# Editing a minibinder against the bacterial Fic protein

The target is the bacterial protein Fic (filamentation induced by cAMP), or possibly one domain of it.

Target sequence: MRSDGDWEGWLDFFLDGVATIADEAIASARELFALVATARSRLLARDDISVAAMRLFELLPQHPIVTIASVIEALKTTKPTAGRAVDLLTQAGILVESTGKKRDRALVYQDYLDRLQVGTELESPGR

Starting binder: EDEEDEEEKELIKRLMLREGREAAERVAEDLFEEFGEDDMARAIVKNLVKIVEKRITKYVEEFLQ

Structure prediction before any mutation:
Amino acid sequence: MRSDGDWEGWLDFFLDGVATIADEAIASARELFALVATARSRLLARDDISVAAMRLFELLPQHPIVTIASVIEALKTTKPTAGRAVDLLTQAGILVESTGKKRDRALVYQDYLDRLQVGTELESPGR
Amino acid sequence: EDEEDEEEKELIKRLMLREGREAAERVAEDLFEEFGEDDMARAIVKNLVKIVEKRITKYVEEFLQ
């Protein structure tokens, strides 16, 4: 039979869980910003860096999955310029091509998504 | 008896959801204060906050099962 005493221990347990989630969020944020800062440094160190490549990099947090078409639209640029920006970010190890074999391949800031997510895609575990 | 338990559980659920939302808001404030200097950083923080809110909500729902 439950009693009022269990209530206080129950609340403490709950609040500990909330505090743990908050602490993990802060730690994850520091790791994610460090990851992005490292990627930015790699881009800035390249002799072939361009304004289009930096603009593409800066929009990736909101649009971590892109196609050449979406980059053209987002940057209001040309196909050759978008292609070079995507190639540069790929060579820098920031964008990775999706394994899909279809045309209109997506390119993904995979390290960012992996570090950002704490369970959403893992709710459908692979075997 | 059981009805009073159900009313108590509903009150507890509301308080826990409120505490969870307030905790997510504090995390958001801390992250924006520490990191939120430009549009890129703000986008990153916004994504992190959505994940924190989702985690806290899931935690509350699982805790109340």

All structures and outcomes here were computed, and none has been tested in the laboratory.

## Round 1

Met16Ile + Glu34Ile + Phe35Trp + Asn47Arg was predicted to weaken binding greatly, so the starting design remained the reference. In that design, binder Met16 lay against the target's Trp10 and Phe14, while binder Glu34 formed a salt bridge with target Arg30. Binder Phe35 covered target Ala29, Arg30 and Phe33, and binder Asn47 hydrogen-bonded to target Tyr112 and the Pro61 backbone. The variant could not be placed reliably, and no single edit could be blamed.

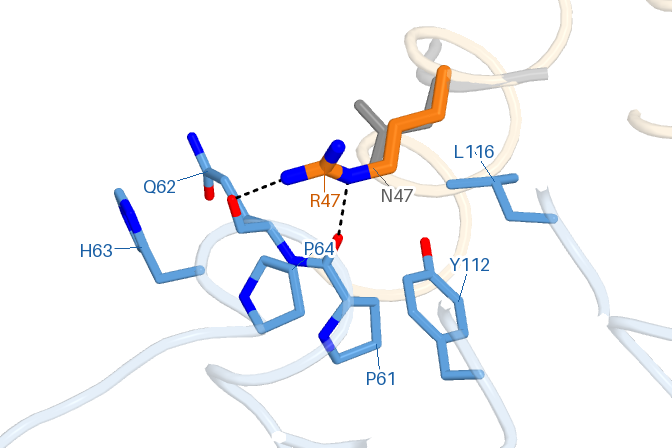
Asn47Arg near target Pro61, Tyr112 and Leu116, with the old side chain gray, the new one orange and target residues blue. The close-ups each come from a single predicted structure, whose polar contacts are dashed; the text counts only contacts that most of the models share.

## Round 2

With Phe35Asp, predicted binding was far weaker, and the edit was dropped. The first-helix phenylalanine had rested on the target's Ala29, Arg30 and Phe33, whereas aspartate made no lasting contact. Even with an arginine in this patch, a short acidic side chain apparently could not replace a broad ring.

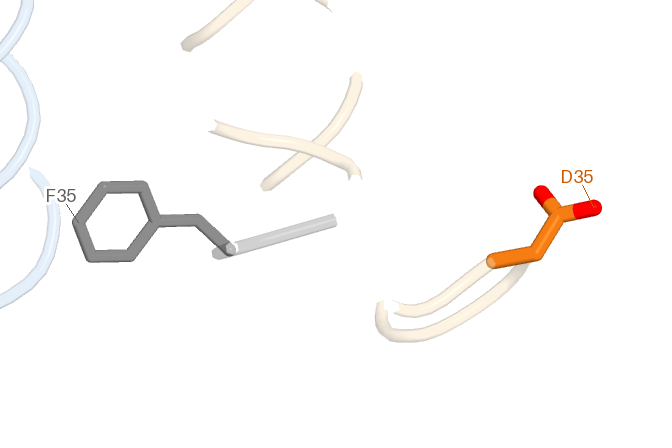
Phe35Asp, with the old binder laid onto the new pose and no target residue near enough to draw.

## Round 3

Glu19Lys + Glu34Met + Ile56Phe + Phe63Trp scored far below the reference and was discarded. Binder Lys19 settled against target Phe14, and binder Phe56 extended from target Ile21 to Phe14 and Val18. However, binder Met34 gave up the salt bridge to target Arg30. Binder Trp63 and Val60 lost touch with target Phe14, and binder Tyr59 lost its hydrogen bond to that residue's backbone. Rearrangement around target Phe14 may have contributed.

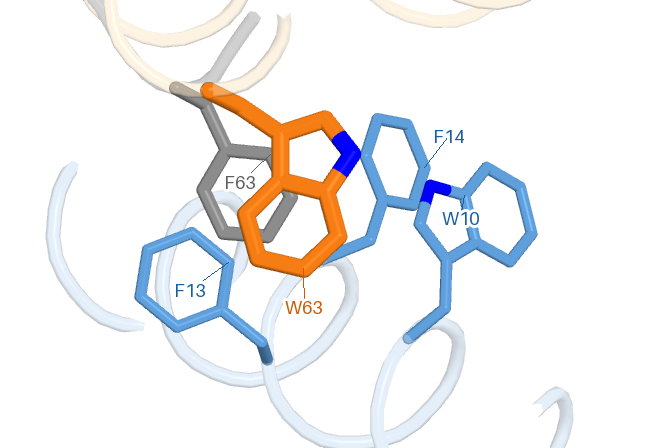
Phe63Trp beside target Trp10, Phe13 and Phe14.

## Round 4

Glu19Phe left predicted binding about the same and was not kept. The first-helix glutamate had only grazed target Phe14, and the new ring leaned on target Leu15 instead. This added hydrophobic contact, probably peripheral, brought no evident benefit.

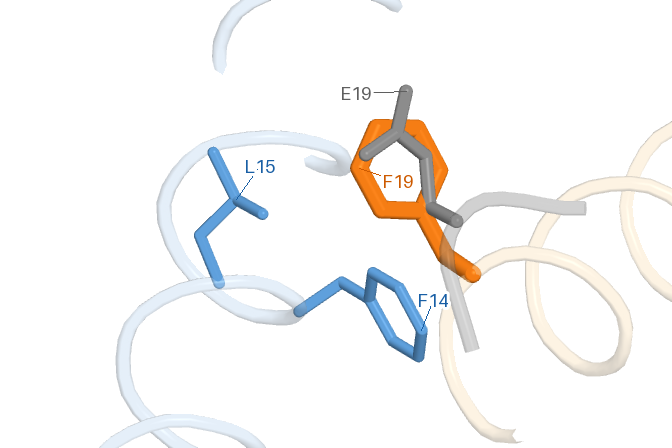
Glu19Phe with target Phe14 and Leu15.

## Round 5

Ile12Val scored level with the reference, which stayed in place. Isoleucine, in the first helix, had touched the target's Trp7 and Trp10, while the shorter valine retained only Trp7. The contact with target Trp10 from this position therefore seemed dispensable.

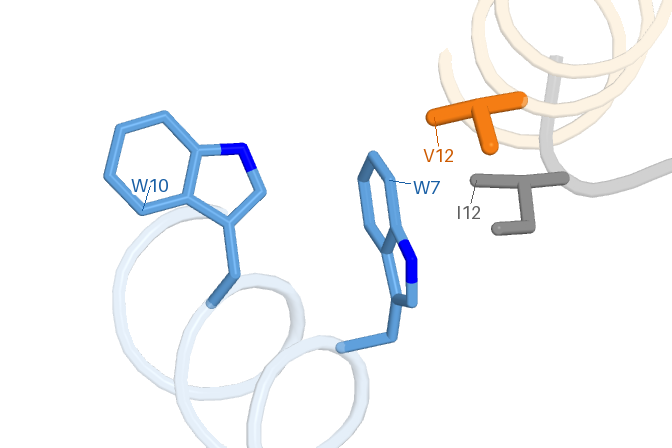
Ile12Val next to target Trp7 and Trp10.

## Round 6

Leu31Pro + Ala41Leu + Val52Ile + Lys54Tyr was far inferior by the score and was rejected. Binder Leu31 had sat against target Ile26 and Ala29, and binder Ala41 against target Phe33. Binder Val52 had only brushed target Ala25, and binder Lys54 had no regular partner. No dependable binding geometry emerged for the variant. Proline disrupts a helix's backbone hydrogen bonding, making it a plausible but unproven culprit.

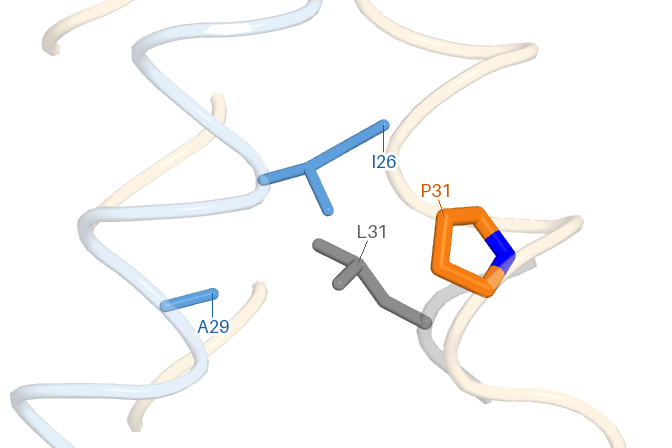
Leu31Pro with target Ile26 and Ala29.

## Round 7

Val45Tyr was predicted to bind much more weakly, so valine stayed. Both side chains met target Phe33 from the second helix. With tyrosine, though, neighboring binder Ile44 lost target Val36 and Pro61, and binder Leu31 lost target Ile26. The larger ring probably displaced the binder, and new contacts with target Thr120 did not compensate.

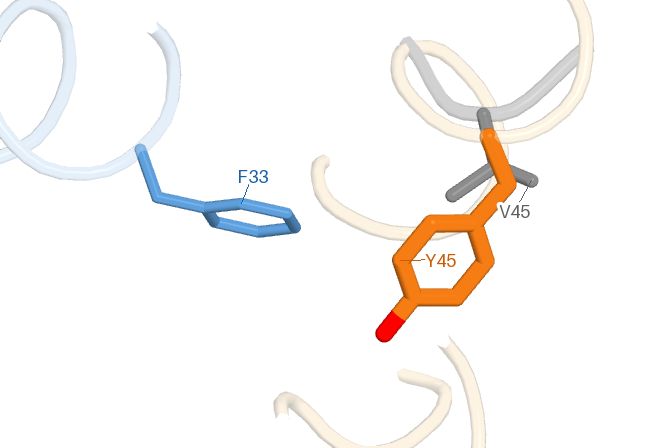
Val45Tyr against target Phe33.

## Round 8

Met16Ile, now alone, was predicted to weaken binding sharply and was set aside. Methionine had spanned the target's Trp10 and Phe14, but isoleucine reached only Phe14. Both are hydrophobic, so shape probably mattered: a long, flexible chain can fit between aromatic rings where one branched near the backbone cannot.

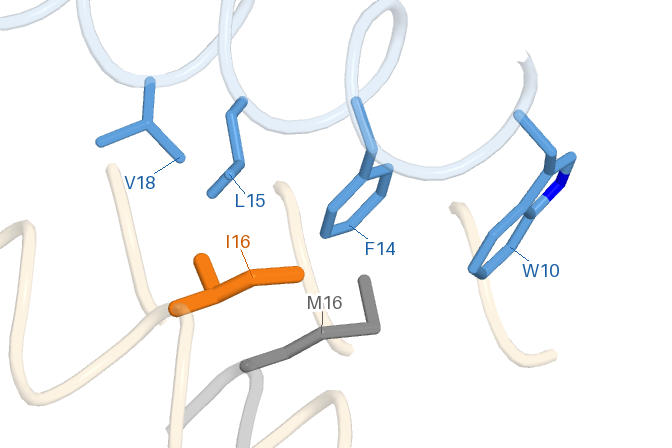
Met16Ile among target Trp10, Phe14, Leu15 and Val18.

## Round 9

Ile44Arg scored far below the reference and went no further. From the second helix, isoleucine had nestled among the target's Leu32, Phe33, Val36, Pro61 and Tyr112. With arginine, the model found no trustworthy arrangement of the complex. Burying a long, charged side chain in this hydrophobic pocket was probably too costly.

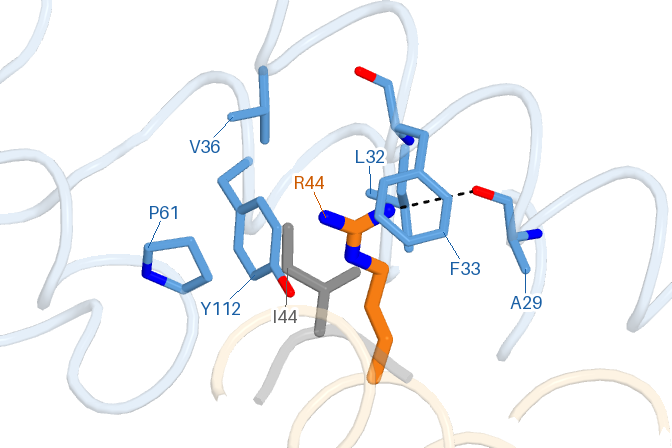
Ile44Arg amid target Leu32, Phe33, Val36, Pro61 and Tyr112.

## Round 10

Predicted binding was essentially unchanged by Arg55Asn, and the reference kept its arginine. That second-helix residue had lain along target Ile21 and formed a salt bridge with target Glu24. Asparagine instead hydrogen-bonded to the backbone of target Gly119, suggesting that the salt bridge was replaceable.

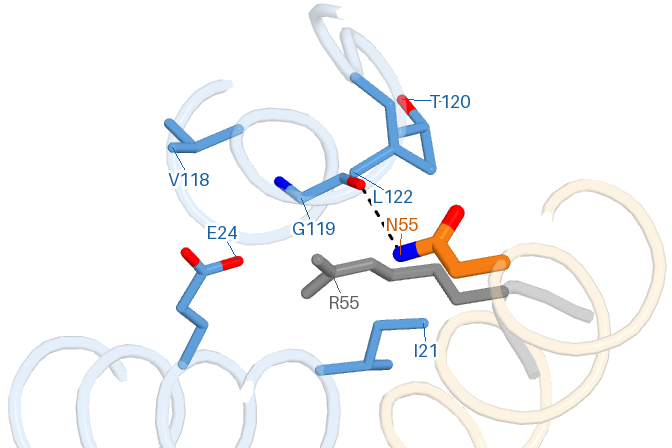
Arg55Asn near target Ile21, Glu24 and Gly119.

## Round 11

Ile56Phe on its own was predicted to strengthen binding, and this design became the reference. Isoleucine had touched only target Ile21, while the ring also covered target Val18, probably filling that hydrophobic surface better. Elsewhere, binder Val27, Glu34 and Ile51 gained packing with target Ile26, Arg30 and Thr120, respectively. The same edit had appeared in round 3, showing how companion edits can mask a favorable one.

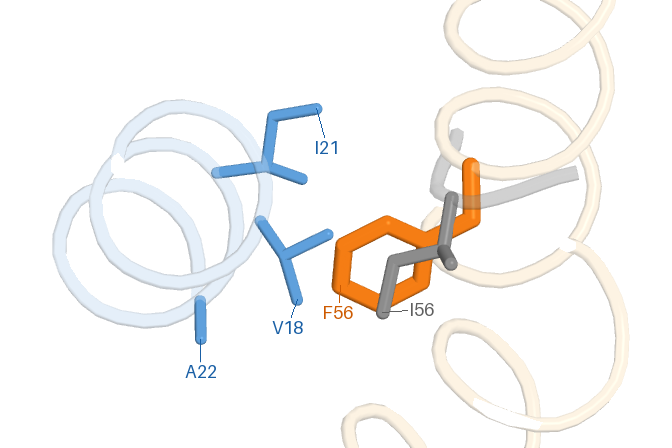
Ile56Phe with target Val18, Ile21 and Ala22.

## Round 12

Ile12Phe was predicted to bind more weakly and was not adopted. In the new reference, binder Ile12 scarcely reached target Trp10, whereas phenylalanine pressed against both target Trp7 and Trp10. The contacts did not explain the decline, although the tolerance of valine in round 5 also suggested little need for bulk here.

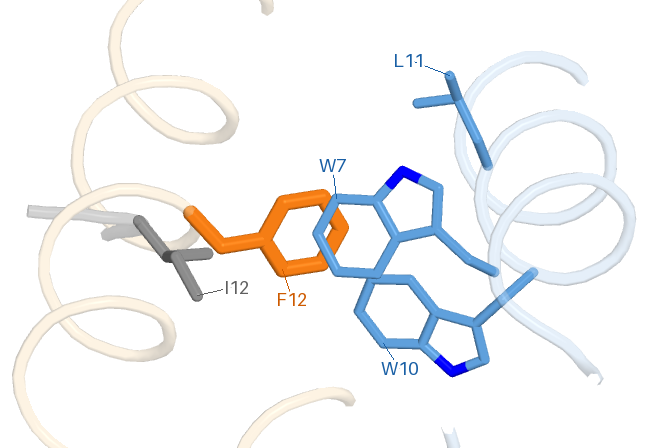
Ile12Phe beside target Trp7, Trp10 and Leu11.

## Round 13

For Glu19Gln + Glu34Asp + Leu48Met + Val60Tyr, predicted binding was much weaker, and the reference stood. Binder Gln19 lost the glutamate's contact with target Phe14, while binder Asp34 kept the salt bridge to target Arg30 without packing against it. Binder Met48 exchanged target Leu116 for Ser28, and binder Tyr60 stayed on target Phe14. These modest shifts did not clearly account for so large a drop.

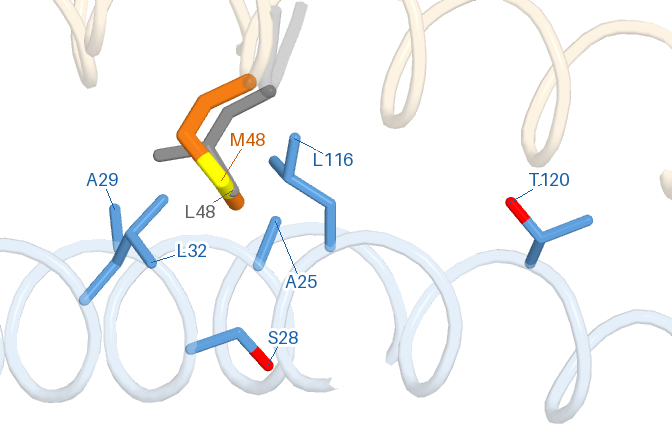
Leu48Met among target Ser28, Ala29, Leu32 and Leu116.

## Round 14

Val27Pro + Leu31Val + Val45Thr + Phe56Trp scored well below the reference and was abandoned. Binder Pro27 lost target Ala22, binder Val31 lost target Ile26, and binder Thr45 hardly reached target Phe33. Binder Trp56 spread onto target Phe14 and Gly17, while binder Tyr59 moved its hydrogen bond from the target's Phe14 backbone to that of Phe13. Thinner packing and a proline within the first helix may both have hurt.

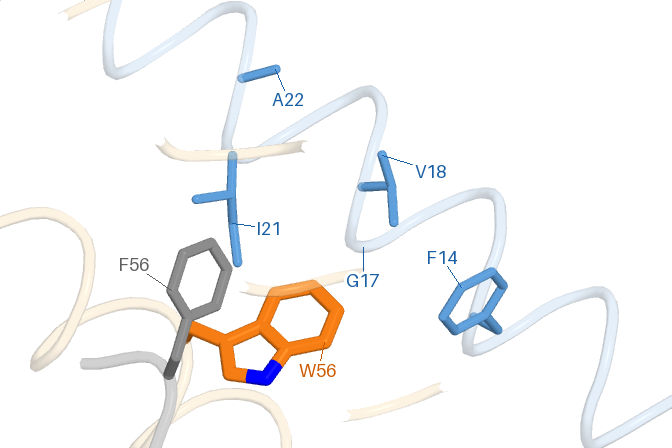
Phe56Trp over target Phe14, Gly17, Val18 and Ile21.

## Round 15

Glu1Gly made no appreciable difference to predicted binding and was not retained. Neither residue engaged the target consistently from the binder's N-terminal loop, which probably explained the indifference.

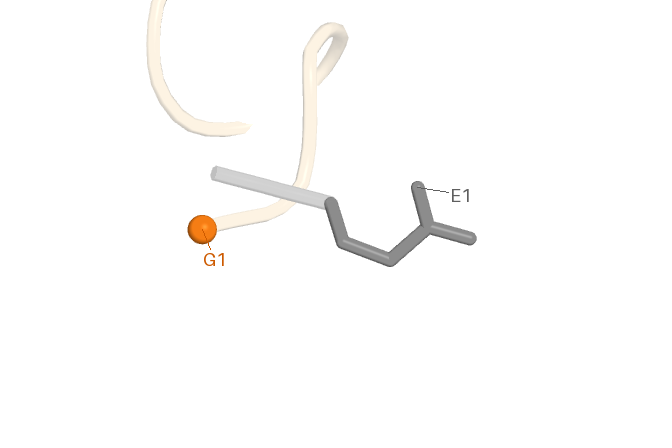
Glu1Gly, with the old binder superimposed on the new pose and no target residue close enough to show.

## Round 16

Phe35His + Arg55Tyr + Tyr59Asp + Phe63Val was predicted to weaken binding severely, so the reference was unchanged. Binder Phe35 had covered target Arg30 and Phe33, and binder Arg55 had paired with target Glu24. Binder Tyr59 had lain across target Phe14, Gly17, Val18 and Ile21, with binder Phe63 on target Trp10, Phe13 and Phe14. The variant's placement was uncertain, perhaps because so much hydrophobic packing was removed at once.

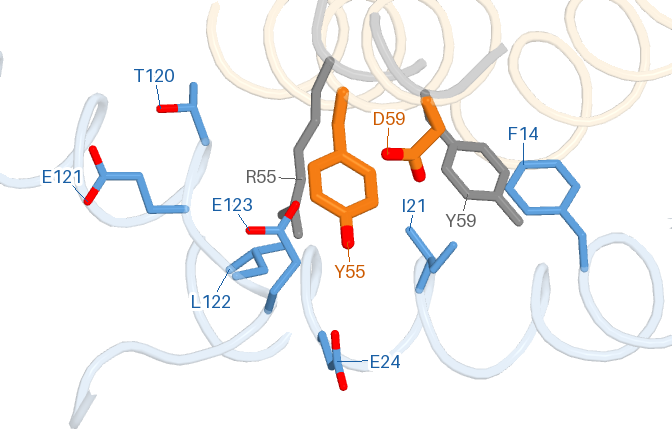
Arg55Tyr and Tyr59Asp near target Phe14, Ile21, Glu24 and Leu122.

## Round 17

Val27Ile + Asp30Lys + Leu48His + Phe63Leu was predicted to bind more tightly, and all four edits entered the reference. Binder Ile27 kept target Ala22 and Ile26. Binder Lys30 lay against target Ile26, which aspartate had only skimmed, despite the nearby positive charge of target Arg30. Binder Leu63 held target Phe13 and Phe14 but released Trp10.

Binder His48 left target Leu32 and Leu116 to sit on Ala25, Ser28 and Ala29, and it hydrogen-bonded to the Ala25 backbone. Small target residues leave backbone accessible, which may suit a polar ring, but no edit could be credited individually.

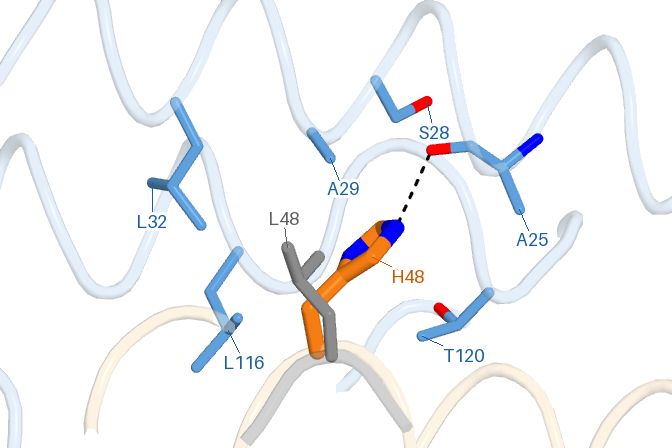
Leu48His among target Ala25, Ser28, Ala29, Leu32 and Leu116.

## Round 18

Phe35Tyr + Met40Ser + His48Ile + Ile51Val scored about even with the reference and was not carried forward. Binder Tyr35 preserved the ring's contacts with target Arg30 and Phe33. Binder Ser40 largely gave up methionine's packing on target Phe57, Glu58 and Pro61, and binder Val51 lost target Thr120. Binder Ile48 traded the backbone hydrogen bond for packing on target Leu32 and Leu116, so histidine did not appear essential.

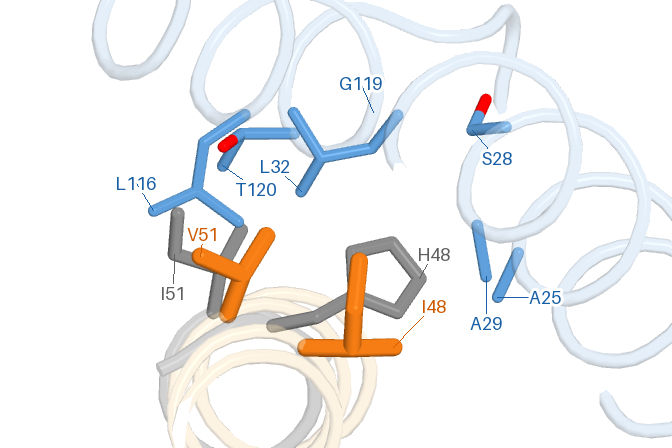
His48Ile and Ile51Val near target Ala25, Leu32, Leu116 and Thr120.

## Round 19

Glu19Gln + Glu34Leu + His48Leu + Ile51His was inferior by the score and was rejected. Binder Gln19 stayed on target Phe14, but binder Leu34 forfeited the salt bridge to target Arg30. Binder Leu48 returned to target Leu32 and Leu116, losing the hydrogen bond, while binder His51 kept target Thr120 but lost Leu116. Since round 18 had tolerated an aliphatic residue at binder position 48, the edits at 34 and 51 seemed likelier causes.

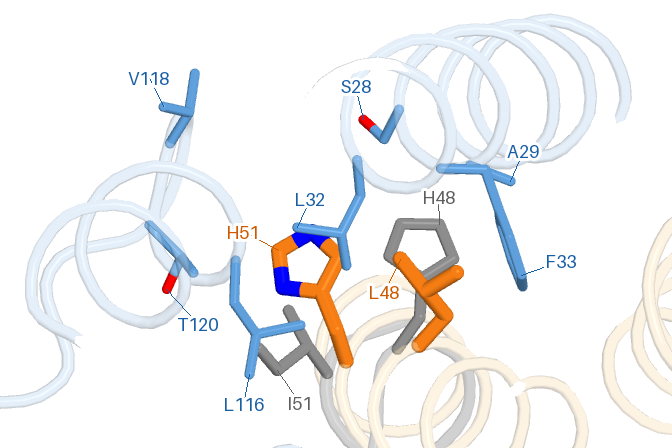
His48Leu and Ile51His with target Ala29, Leu32, Leu116 and Thr120.

## What this target wants from a binder

The best design came from round 17. It carried Val27Ile + Asp30Lys + Leu48His + Ile56Phe + Phe63Leu, had a confidently modelled interface and was predicted to bind more tightly than the starting design.

Final binder: EDEEDEEEKELIKRLMLREGREAAERIAEKLFEEFGEDDMARAIVKNHVKIVEKRFTKYVEELLQ

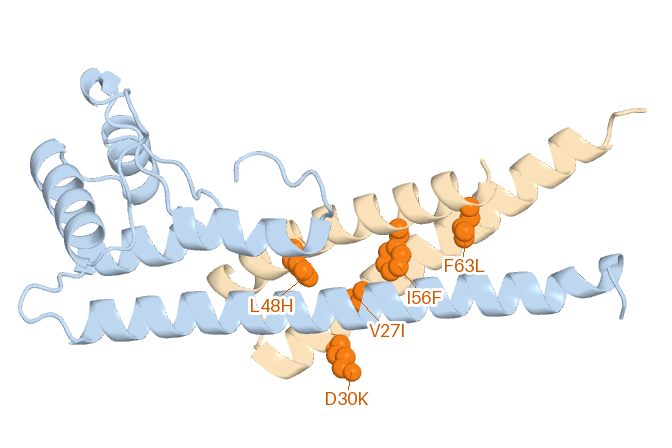
The final complex, with the target pale blue, the binder pale orange and side chains that differ from the start as orange spheres.

The predictions favored well-fitted hydrophobic side chains along the target's helices. Single edits supported a flexible methionine at binder position 16 for target Trp10 and Phe14, and an aromatic ring at 35 for target Arg30 and Phe33. They also favored isoleucine at 44 for the target's Leu32 and Val36 pocket, compact valine at 45 against target Phe33, and phenylalanine at 56 over target Val18 and Ile21.

Binder Tyr59 and Asn47 combined packing with hydrogen bonds to the target backbone, and binder Glu34 paired with target Arg30, though none was tested alone. Binder position 48 appeared to accept either histidine or an aliphatic residue, while positions 1, 19 and 55 each tolerated a very different side chain.

The predictions disfavored charged replacements at binder positions 35 and 44, isoleucine at 16, and large rings at 12 and 45. Prolines in the first helix were also suspect, although they appeared only alongside other edits.